# Mutating a minibinder against a DUF2203 family protein

The target is a DUF2203 family protein from Actinomycetota: MRYWTLDEATAALPHVREAVGRIRELVEAMQSSAEPNHAQPSGNGQVPGTRSERSAELETLVGELTDQGIVVRDPARGLIDFPAQSPSGREYLLCWLDGEDAIDWWHWPDAGFAGRTPLTSPPE

The starting binder is: QSLYEYYAEDPDFFRIAKLALKEWPKEEGLPPFPEESITEDSLYVYVVFSPSFREVYERLKRELQ

In silico complex, binder last:
Amino acid sequence: MRYWTLDEATAALPHVREAVGRIRELVEAMQSSAEPNHAQPSGNGQVPGTRSERSAELETLVGELTDQGIVVRDPARGLIDFPAQSPSGREYLLCWLDGEDAIDWWHWPDAGFAGRTPLTSPPE
Amino acid sequence: QSLYEYYAEDPDFFRIAKLALKEWPKEEGLPPFPEESITEDSLYVYVVFSPSFREVYERLKRELQ
Repeated sequence: MRYWTLDEATAALPHVREAVGRIRELVEAMQSSAEPNHAQPSGNGQVPGTRSERSAELETLVGELTDQGIVVRDPARGLIDFPAQSPSGREYLLCWLDGEDAIDWWHWPDAGFAGRTPLTSPPE
Repeated sequence: QSLYEYYAEDPDFFRIAKLALKEWPKEEGLPPFPEESITEDSLYVYVVFSPSFREVYERLKRELQ
């Protein structure tokens, strides 16, 4: 497992934000095109890709994040964690939710999103 | 074949996945999901692409056999 520093995660964030944004677009497209009817030609202004093509792109984008050791917690809401080590050697998670301007939060693995702490009070 | 197709073939998938969507946020410390945001495709996305969600789903599937 790779551990991230805050500086590394911050440097990666523009790229991560772009990938997460695309993941969310694909998920939203799958949700709005929930194809229940099997003979349903769509309107001319928007032709959705196949479910297989969208799933393949999702797998690629998610795989790019997980191959770097980034944890995808909530793909539809854009919640991801960067595993990190505190000065005492404990594992913690740098936590970022799409829409946040920076990586400003962390939590212990068992605390979860609701237990996020501002990085102004860093882990020990 | 894809993990998407694997789960889509289970006739109990949506029932179990909806239960997991209620339980998983509690275990992860996440906000609950609004009912209106729960769709069949969103449930597939979570089970395929969120390992912690999938773990809850598989546990519930074993318990409800």

All structures and binding effects here are computed estimates that experiments would still have to confirm.

## 1. W24->R

Is W24->R expected to increase the binder's affinity for the target?

Prediction: No, a decrease is expected. In the binder's second helix, W24 rests against target R73 and D74. Arginine gives up that aromatic surface and may be repelled by R73, though the variant cannot be placed reliably. The starting sequence remains the working design.

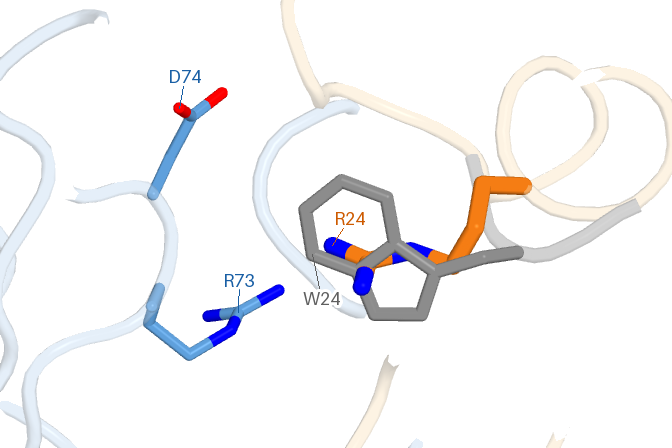
W24->R overlaid on the earlier pose, with the old side chain gray, the new one orange, and target R73 and D74 blue. These views use one predicted model apiece and draw its polar contacts as dashes; the text goes by what most predictions agree on, which may be fewer bonds.

## 2. F49->Y

Does F49->Y leave binding increased, decreased or unchanged?

Prediction: Greatly increased. Either ring, on the binder's third helix, lies against target L58, E59 and V62. The new hydrogen bonds appear elsewhere, from binder E28 and Y46 to the target backbone, so the hydroxyl's benefit may be indirect. Y49 joins the working design.

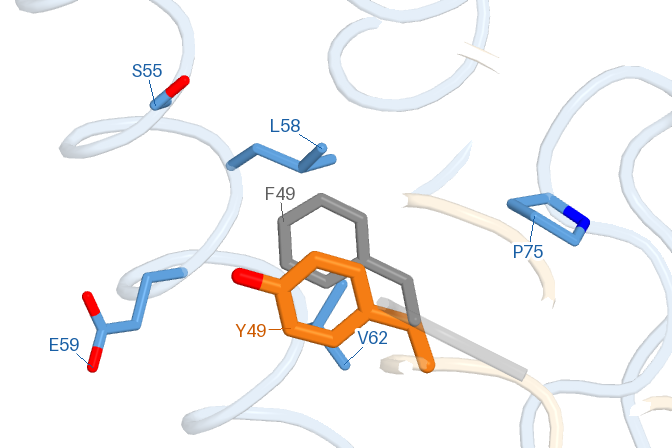
F49->Y beside target L58, E59 and V62.

## 3. P32->W and S50->I

How do P32->W and S50->I alter recognition of the target?

Prediction: Recognition worsens sharply. Both sit in binder loops, where P32 grazes target R77 and S50 hydrogen-bonds to the backbone of target R73. Isoleucine has no hydroxyl for that bond, but without a dependable pose, either mutation could be responsible.

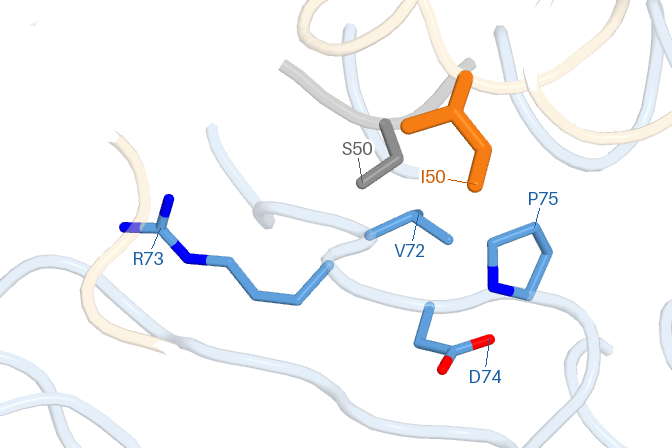
S50->I near target V72, R73 and D74.

## 4. E28->P and Y46->F

Should E28->P with Y46->F raise affinity?

Prediction: No, a large decrease is expected. Binder E28 forms a salt bridge with target R73 and bonds to the backbone of F113 and A114, while binder Y46 hydrogen-bonds to target D74 and A76. Proline removes a charge and a backbone donor, and phenylalanine removes a hydroxyl. No reliable structure emerges to show which loss matters.

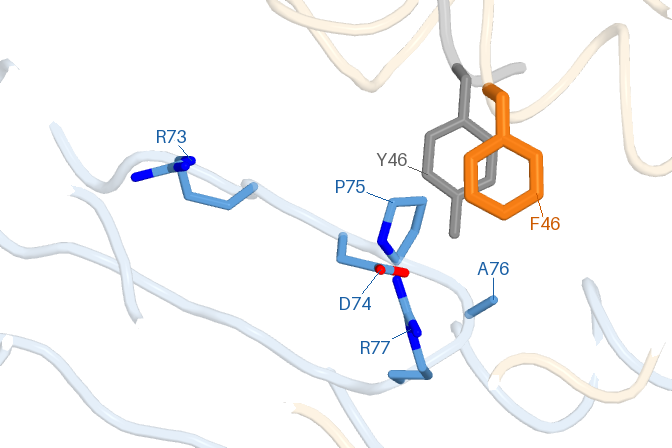
Y46->F beside target D74, P75 and A76.

## 5. E28->K and V45->A

Is binding stronger, weaker or unchanged with E28->K and V45->A?

Prediction: Much weaker. Lysine reverses the charge facing target R73, and alanine shrinks a third-helix side chain that nestles against target M30, L58 and P75. Repulsion and lost hydrophobic packing are both plausible, although the variant's placement is uncertain.

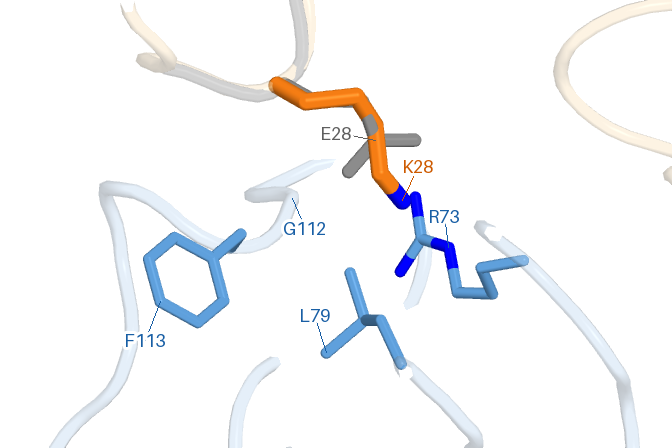
E28->K overlaid on the earlier pose, near target R73 and F113.

## 6. Y49->V and S50->V

What do Y49->V and S50->V do to recognition?

Prediction: It becomes far worse. Binder V49 still reaches target E59 and V62 but misses L58. Binder V50 touches target P75 in place of serine's hydrogen bond to R73. Contacts at binder W24 and E28 change too, suggesting that the disturbance spreads.

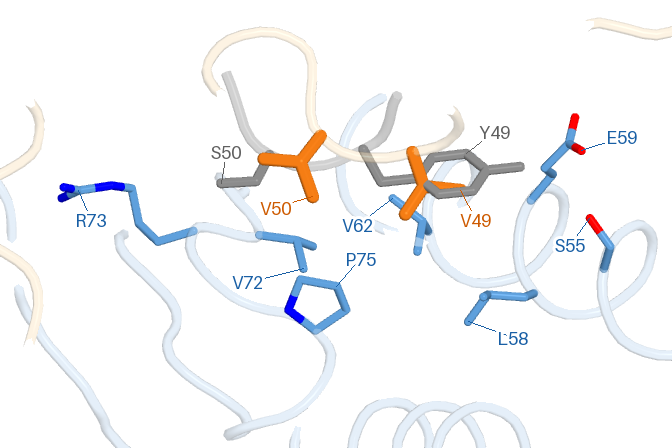
Y49->V and S50->V with target L58, E59, V62, R73 and P75.

## 7. Y49->T

Is Y49->T likely to strengthen binding?

Prediction: No, a steep drop is expected. Threonine meets target L58, V62 and P75 but loses E59, and the binder shifts, taking its W24 off target R73. A large ring at position 49 probably helps seat the binder against the target helix.

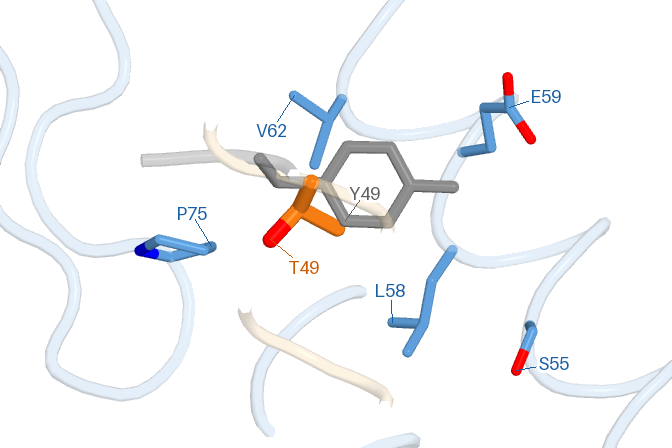
Y49->T among target L58, E59, V62 and P75.

## 8. E28->Q and S42->F

Do E28->Q and S42->F increase binding, decrease it or leave it unchanged?

Prediction: They increase it greatly. Binder Q28 trades the salt bridge with target R73 for a hydrogen bond and pairs its backbone with target F113 and A114. On the third helix, S42 touches only target Q31, whereas F42 also covers V27 and A76. That added hydrophobic packing is a plausible explanation, though neither mutation is tested alone. Both are carried forward.

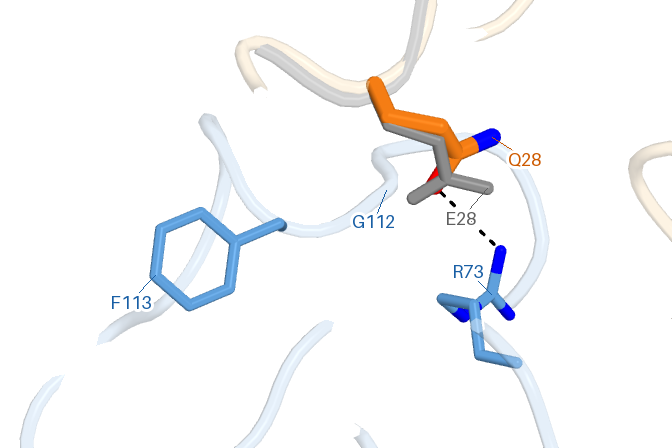
E28->Q beside target R73, G112 and F113.

## 9. E23->R and F42->T

How does recognition respond to E23->R and F42->T?

Prediction: It worsens. Binder position 23, in the second helix, has no lasting target contact with either residue. Threonine at 42 touches target M30 and Q31 but gives up V27 and A76, making the missing ring the likelier cause.

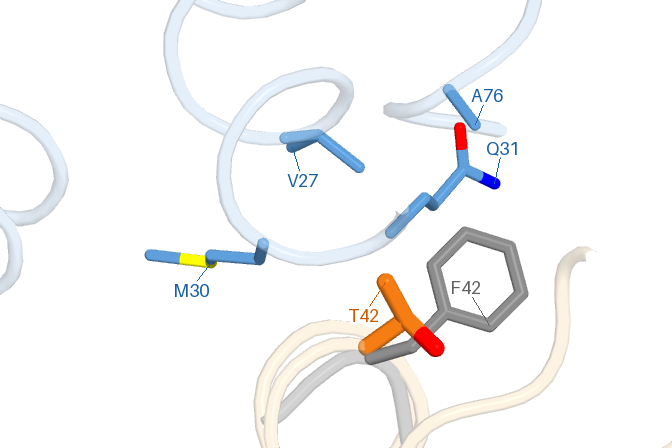
F42->T with target V27, M30, Q31 and A76.

## 10. L30->Y and S37->E

Are L30->Y and S37->E expected to improve affinity?

Prediction: No, it should fall substantially. In the binder's central loop, L30 tucks against target D74, L79 and F113, and S37 lies against target Q31. Both replacements are larger and may not fit, but the modelled complex is too uncertain to tell.

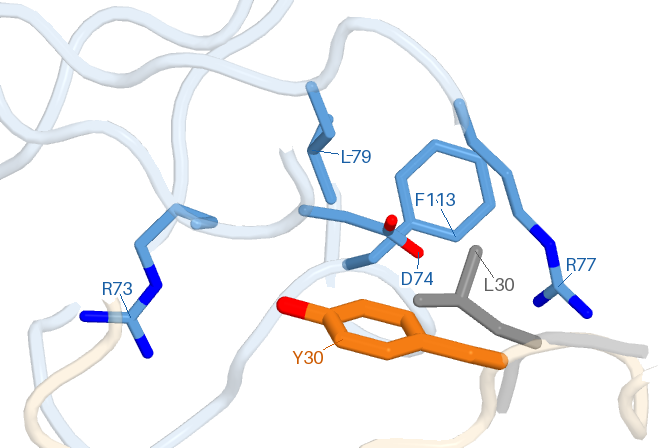
L30->Y near target D74, L79 and F113.

## 11. F42->Y and P51->R

With F42->Y and P51->R, does binding rise, fall or hold steady?

Prediction: It falls sharply. Binder Y42 keeps the ring's contacts with target V27, Q31 and A76. In the fourth helix, R51 loses proline's contact with target V71 and finds no steady partner, while binder Q28 loses its bond to target A114. Proline's rigidity may matter, though the added hydroxyl could also carry a cost.

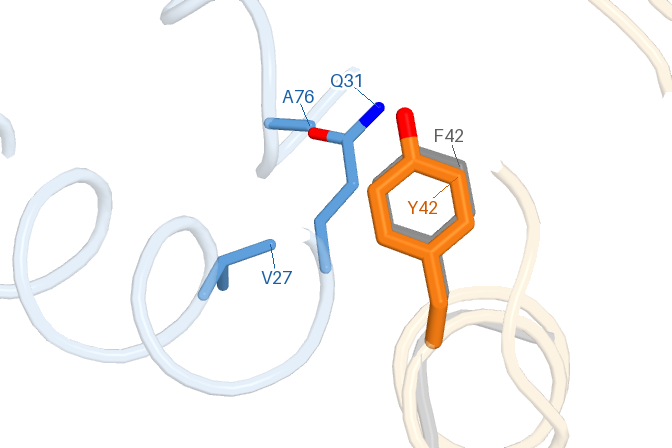
F42->Y beside target V27, Q31 and A76.

## 12. Q28->E and Y46->F

How do Q28->E and Y46->F affect recognition?

Prediction: It is essentially unchanged. Binder E28 restores the salt bridge to target R73, while F46 loses tyrosine's hydrogen bonds but stays against target D74, P75 and A76. Unless the effects cancel, the hydroxyl is dispensable, which points to proline as the problem in variant 4. The working design keeps Q28 and Y46.

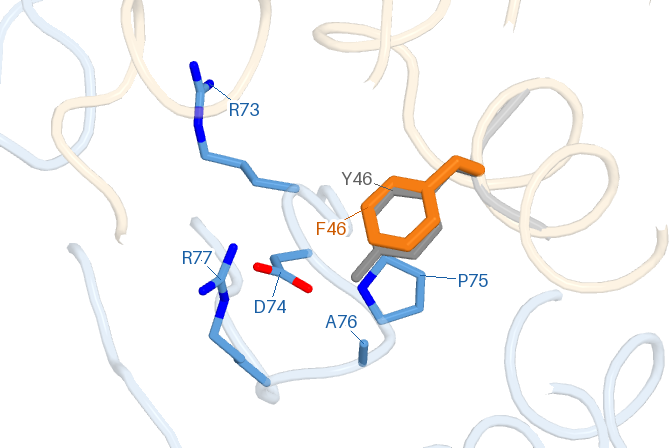
Y46->F with target D74, P75 and A76.

## 13. L21->I and K26->R

Should L21->I and K26->R increase affinity?

Prediction: Yes, an increase is expected. Neither of these second-helix positions touches the target consistently, before or after. Binder Q28 gains a hydrogen bond to the backbone of target F113, but the contacts do not otherwise explain the gain. Both mutations enter the working design.

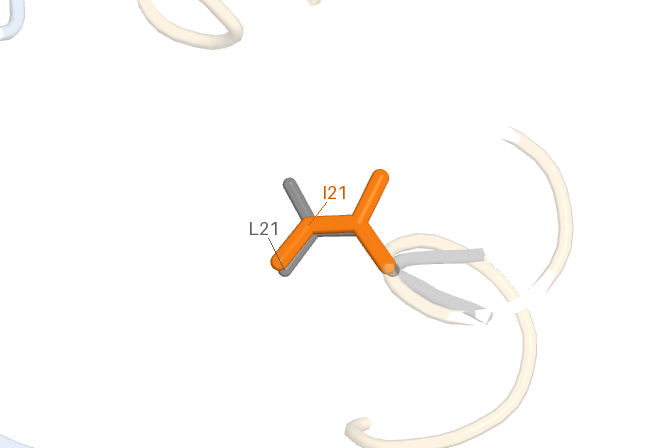
L21->I, with no target residue close enough to draw.

## 14. Y46->W

Is binding increased, decreased or unchanged by Y46->W?

Prediction: About unchanged. Tryptophan stays against target D74 and P75 without tyrosine's hydrogen bonds. Binder F33 picks up target A76, while binder L30 loses D74 and L79. The site seems to accept different aromatic rings, and Y46 stays.

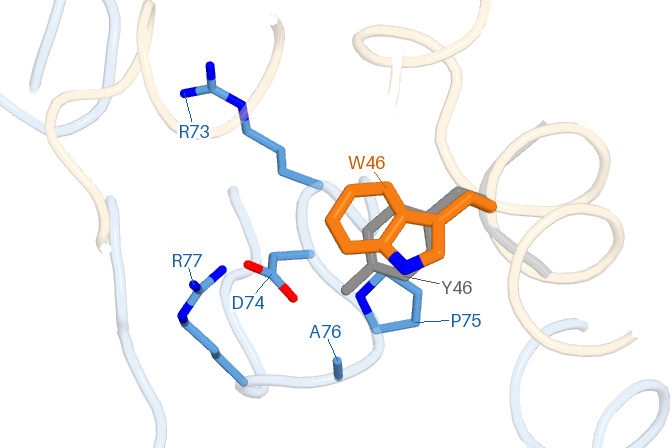
Y46->W near target D74, P75 and A76.

## 15. D41->A and Y46->A

How do D41->A and Y46->A change recognition?

Prediction: It worsens greatly. Binder D41, on the third helix, touches target M30 and forms a salt bridge with target R51. The alanines remove both that charge and the ring at 46, and no trustworthy pose remains. Either loss could drive the decline.

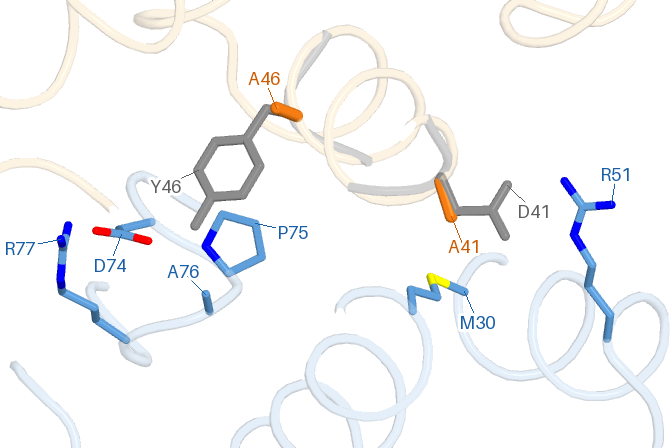
D41->A and Y46->A overlaid on the earlier pose, near target M30, R51, D74 and P75.

## 16. L30->F and S50->Q

Are L30->F and S50->Q likely to tighten binding?

Prediction: No, a large decrease is expected. Binder F30 keeps leucine's partners, including target L79 and F113, and Q50 still bonds to the backbone of target R73. However, binder W24 loses R73 and Q28 loses its bonds to F113. The bulkier side chains may push these other residues out of position.

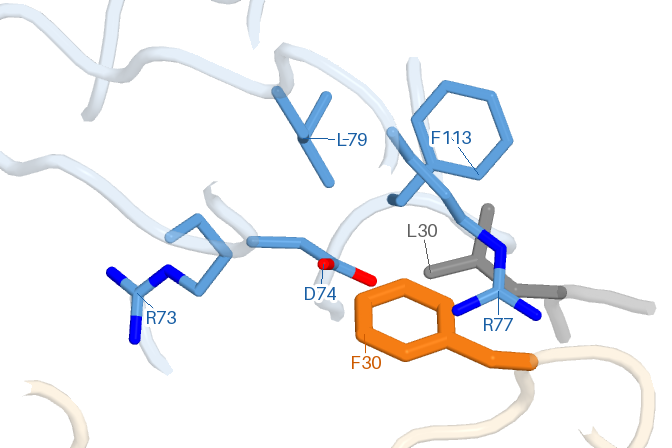
L30->F among target D74, R77, L79 and F113.

## 17. D41->H and P51->I

Do D41->H and P51->I make binding stronger, weaker or no different?

Prediction: Weaker. Histidine keeps contact with target M30 but loses the salt bridge to target R51. Isoleucine leaves target V71 and only brushes V72. Each mutation removes an interaction, so both may contribute.

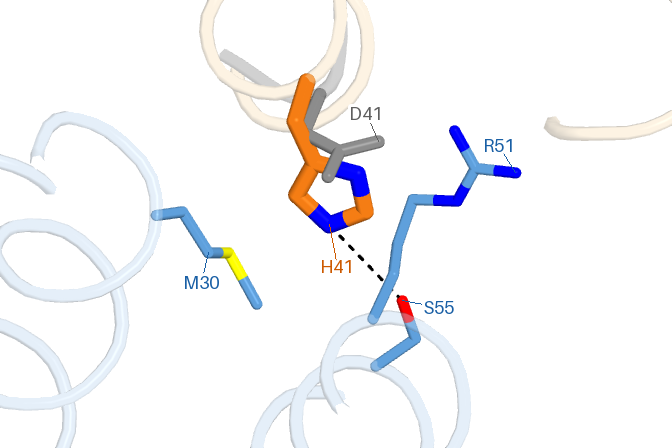
D41->H beside target M30, R51 and S55.

## 18. Q28->D and S52->Q

What happens to recognition with Q28->D and S52->Q?

Prediction: It worsens. Binder D28 forms a salt bridge with target R73 and keeps the backbone bonds, while Q52, in the fourth helix, settles more fully against R73. Yet binder L30 loses target D74, and binder P51 loses V71. Those losses may outweigh the gains, but the contacts give no clear answer.

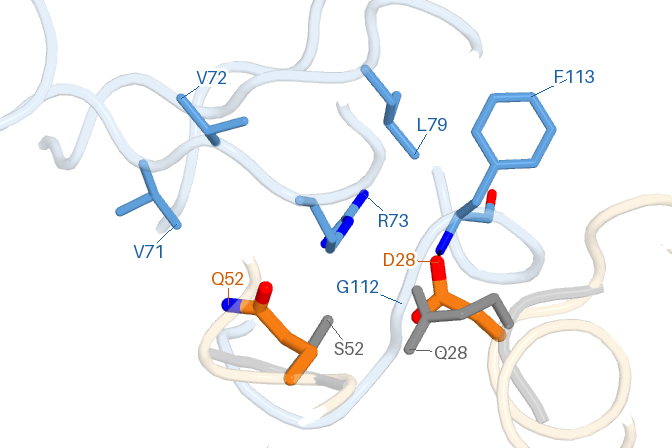
Q28->D and S52->Q with target V71, R73, G112 and F113.

## 19. W24->D and P31->I

Is higher affinity expected from W24->D and P31->I?

Prediction: No, much lower affinity is expected. Aspartate loses tryptophan's contacts with target R73 and D74, while binder I31 preserves the loop's backbone bond to target R77. The binder shifts, bringing its R26 near the like-charged R73 and breaking its Q28 bonds to R73 and F113. As in variant 1, losing the broad ring is a likely cause.

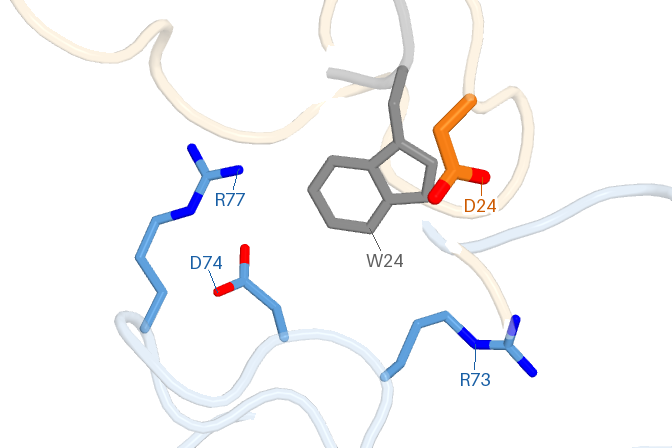
W24->D near target R73, D74 and R77.

## What this target wants from a binder

The best design carries L21->I, K26->R, E28->Q, S42->F and F49->Y. It is predicted to bind far better than the start, with a confidently modelled interface.

Its sequence is: QSLYEYYAEDPDFFRIAKLAIKEWPREQGLPPFPEESITEDFLYVYVVYSPSFREVYERLKRELQ

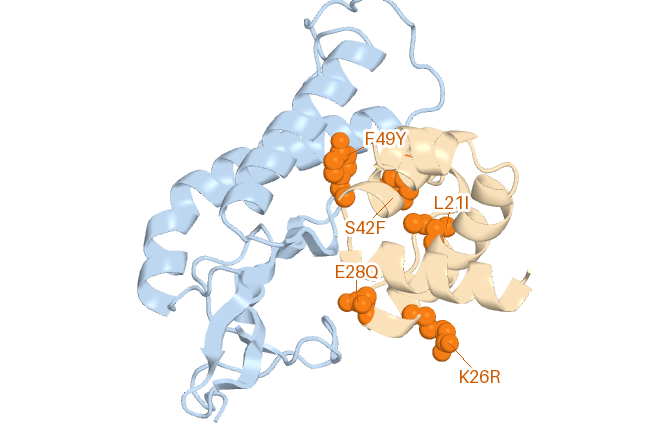
The final complex, with the target pale blue, the binder pale orange and side chains that differ from the start as orange spheres.

The predictions favor aromatic rings at four binder positions: W24 against target R73 and D74, F42 against V27, Q31 and A76, Y46 against D74 through A76, and Y49 against L58, E59 and V62. Position 46 appears to accept phenylalanine or tryptophan, whereas 49 strongly prefers tyrosine among the residues tried.

Around the rings, they favor glutamine or glutamate at binder position 28, facing target R73 with its backbone free to bond to F113 and A114, and aspartate at 41, facing target R51. Binder L30, V45, S50 and P51 seem worth keeping for their close fit, though they change only alongside other mutations. I21 and R26 help as a pair, without steady target contacts.

The predictions argue against replacing the rings with small or charged residues. More tentatively, they also discourage proline, lysine or aspartate at binder position 28 and extra bulk at 30 or 50.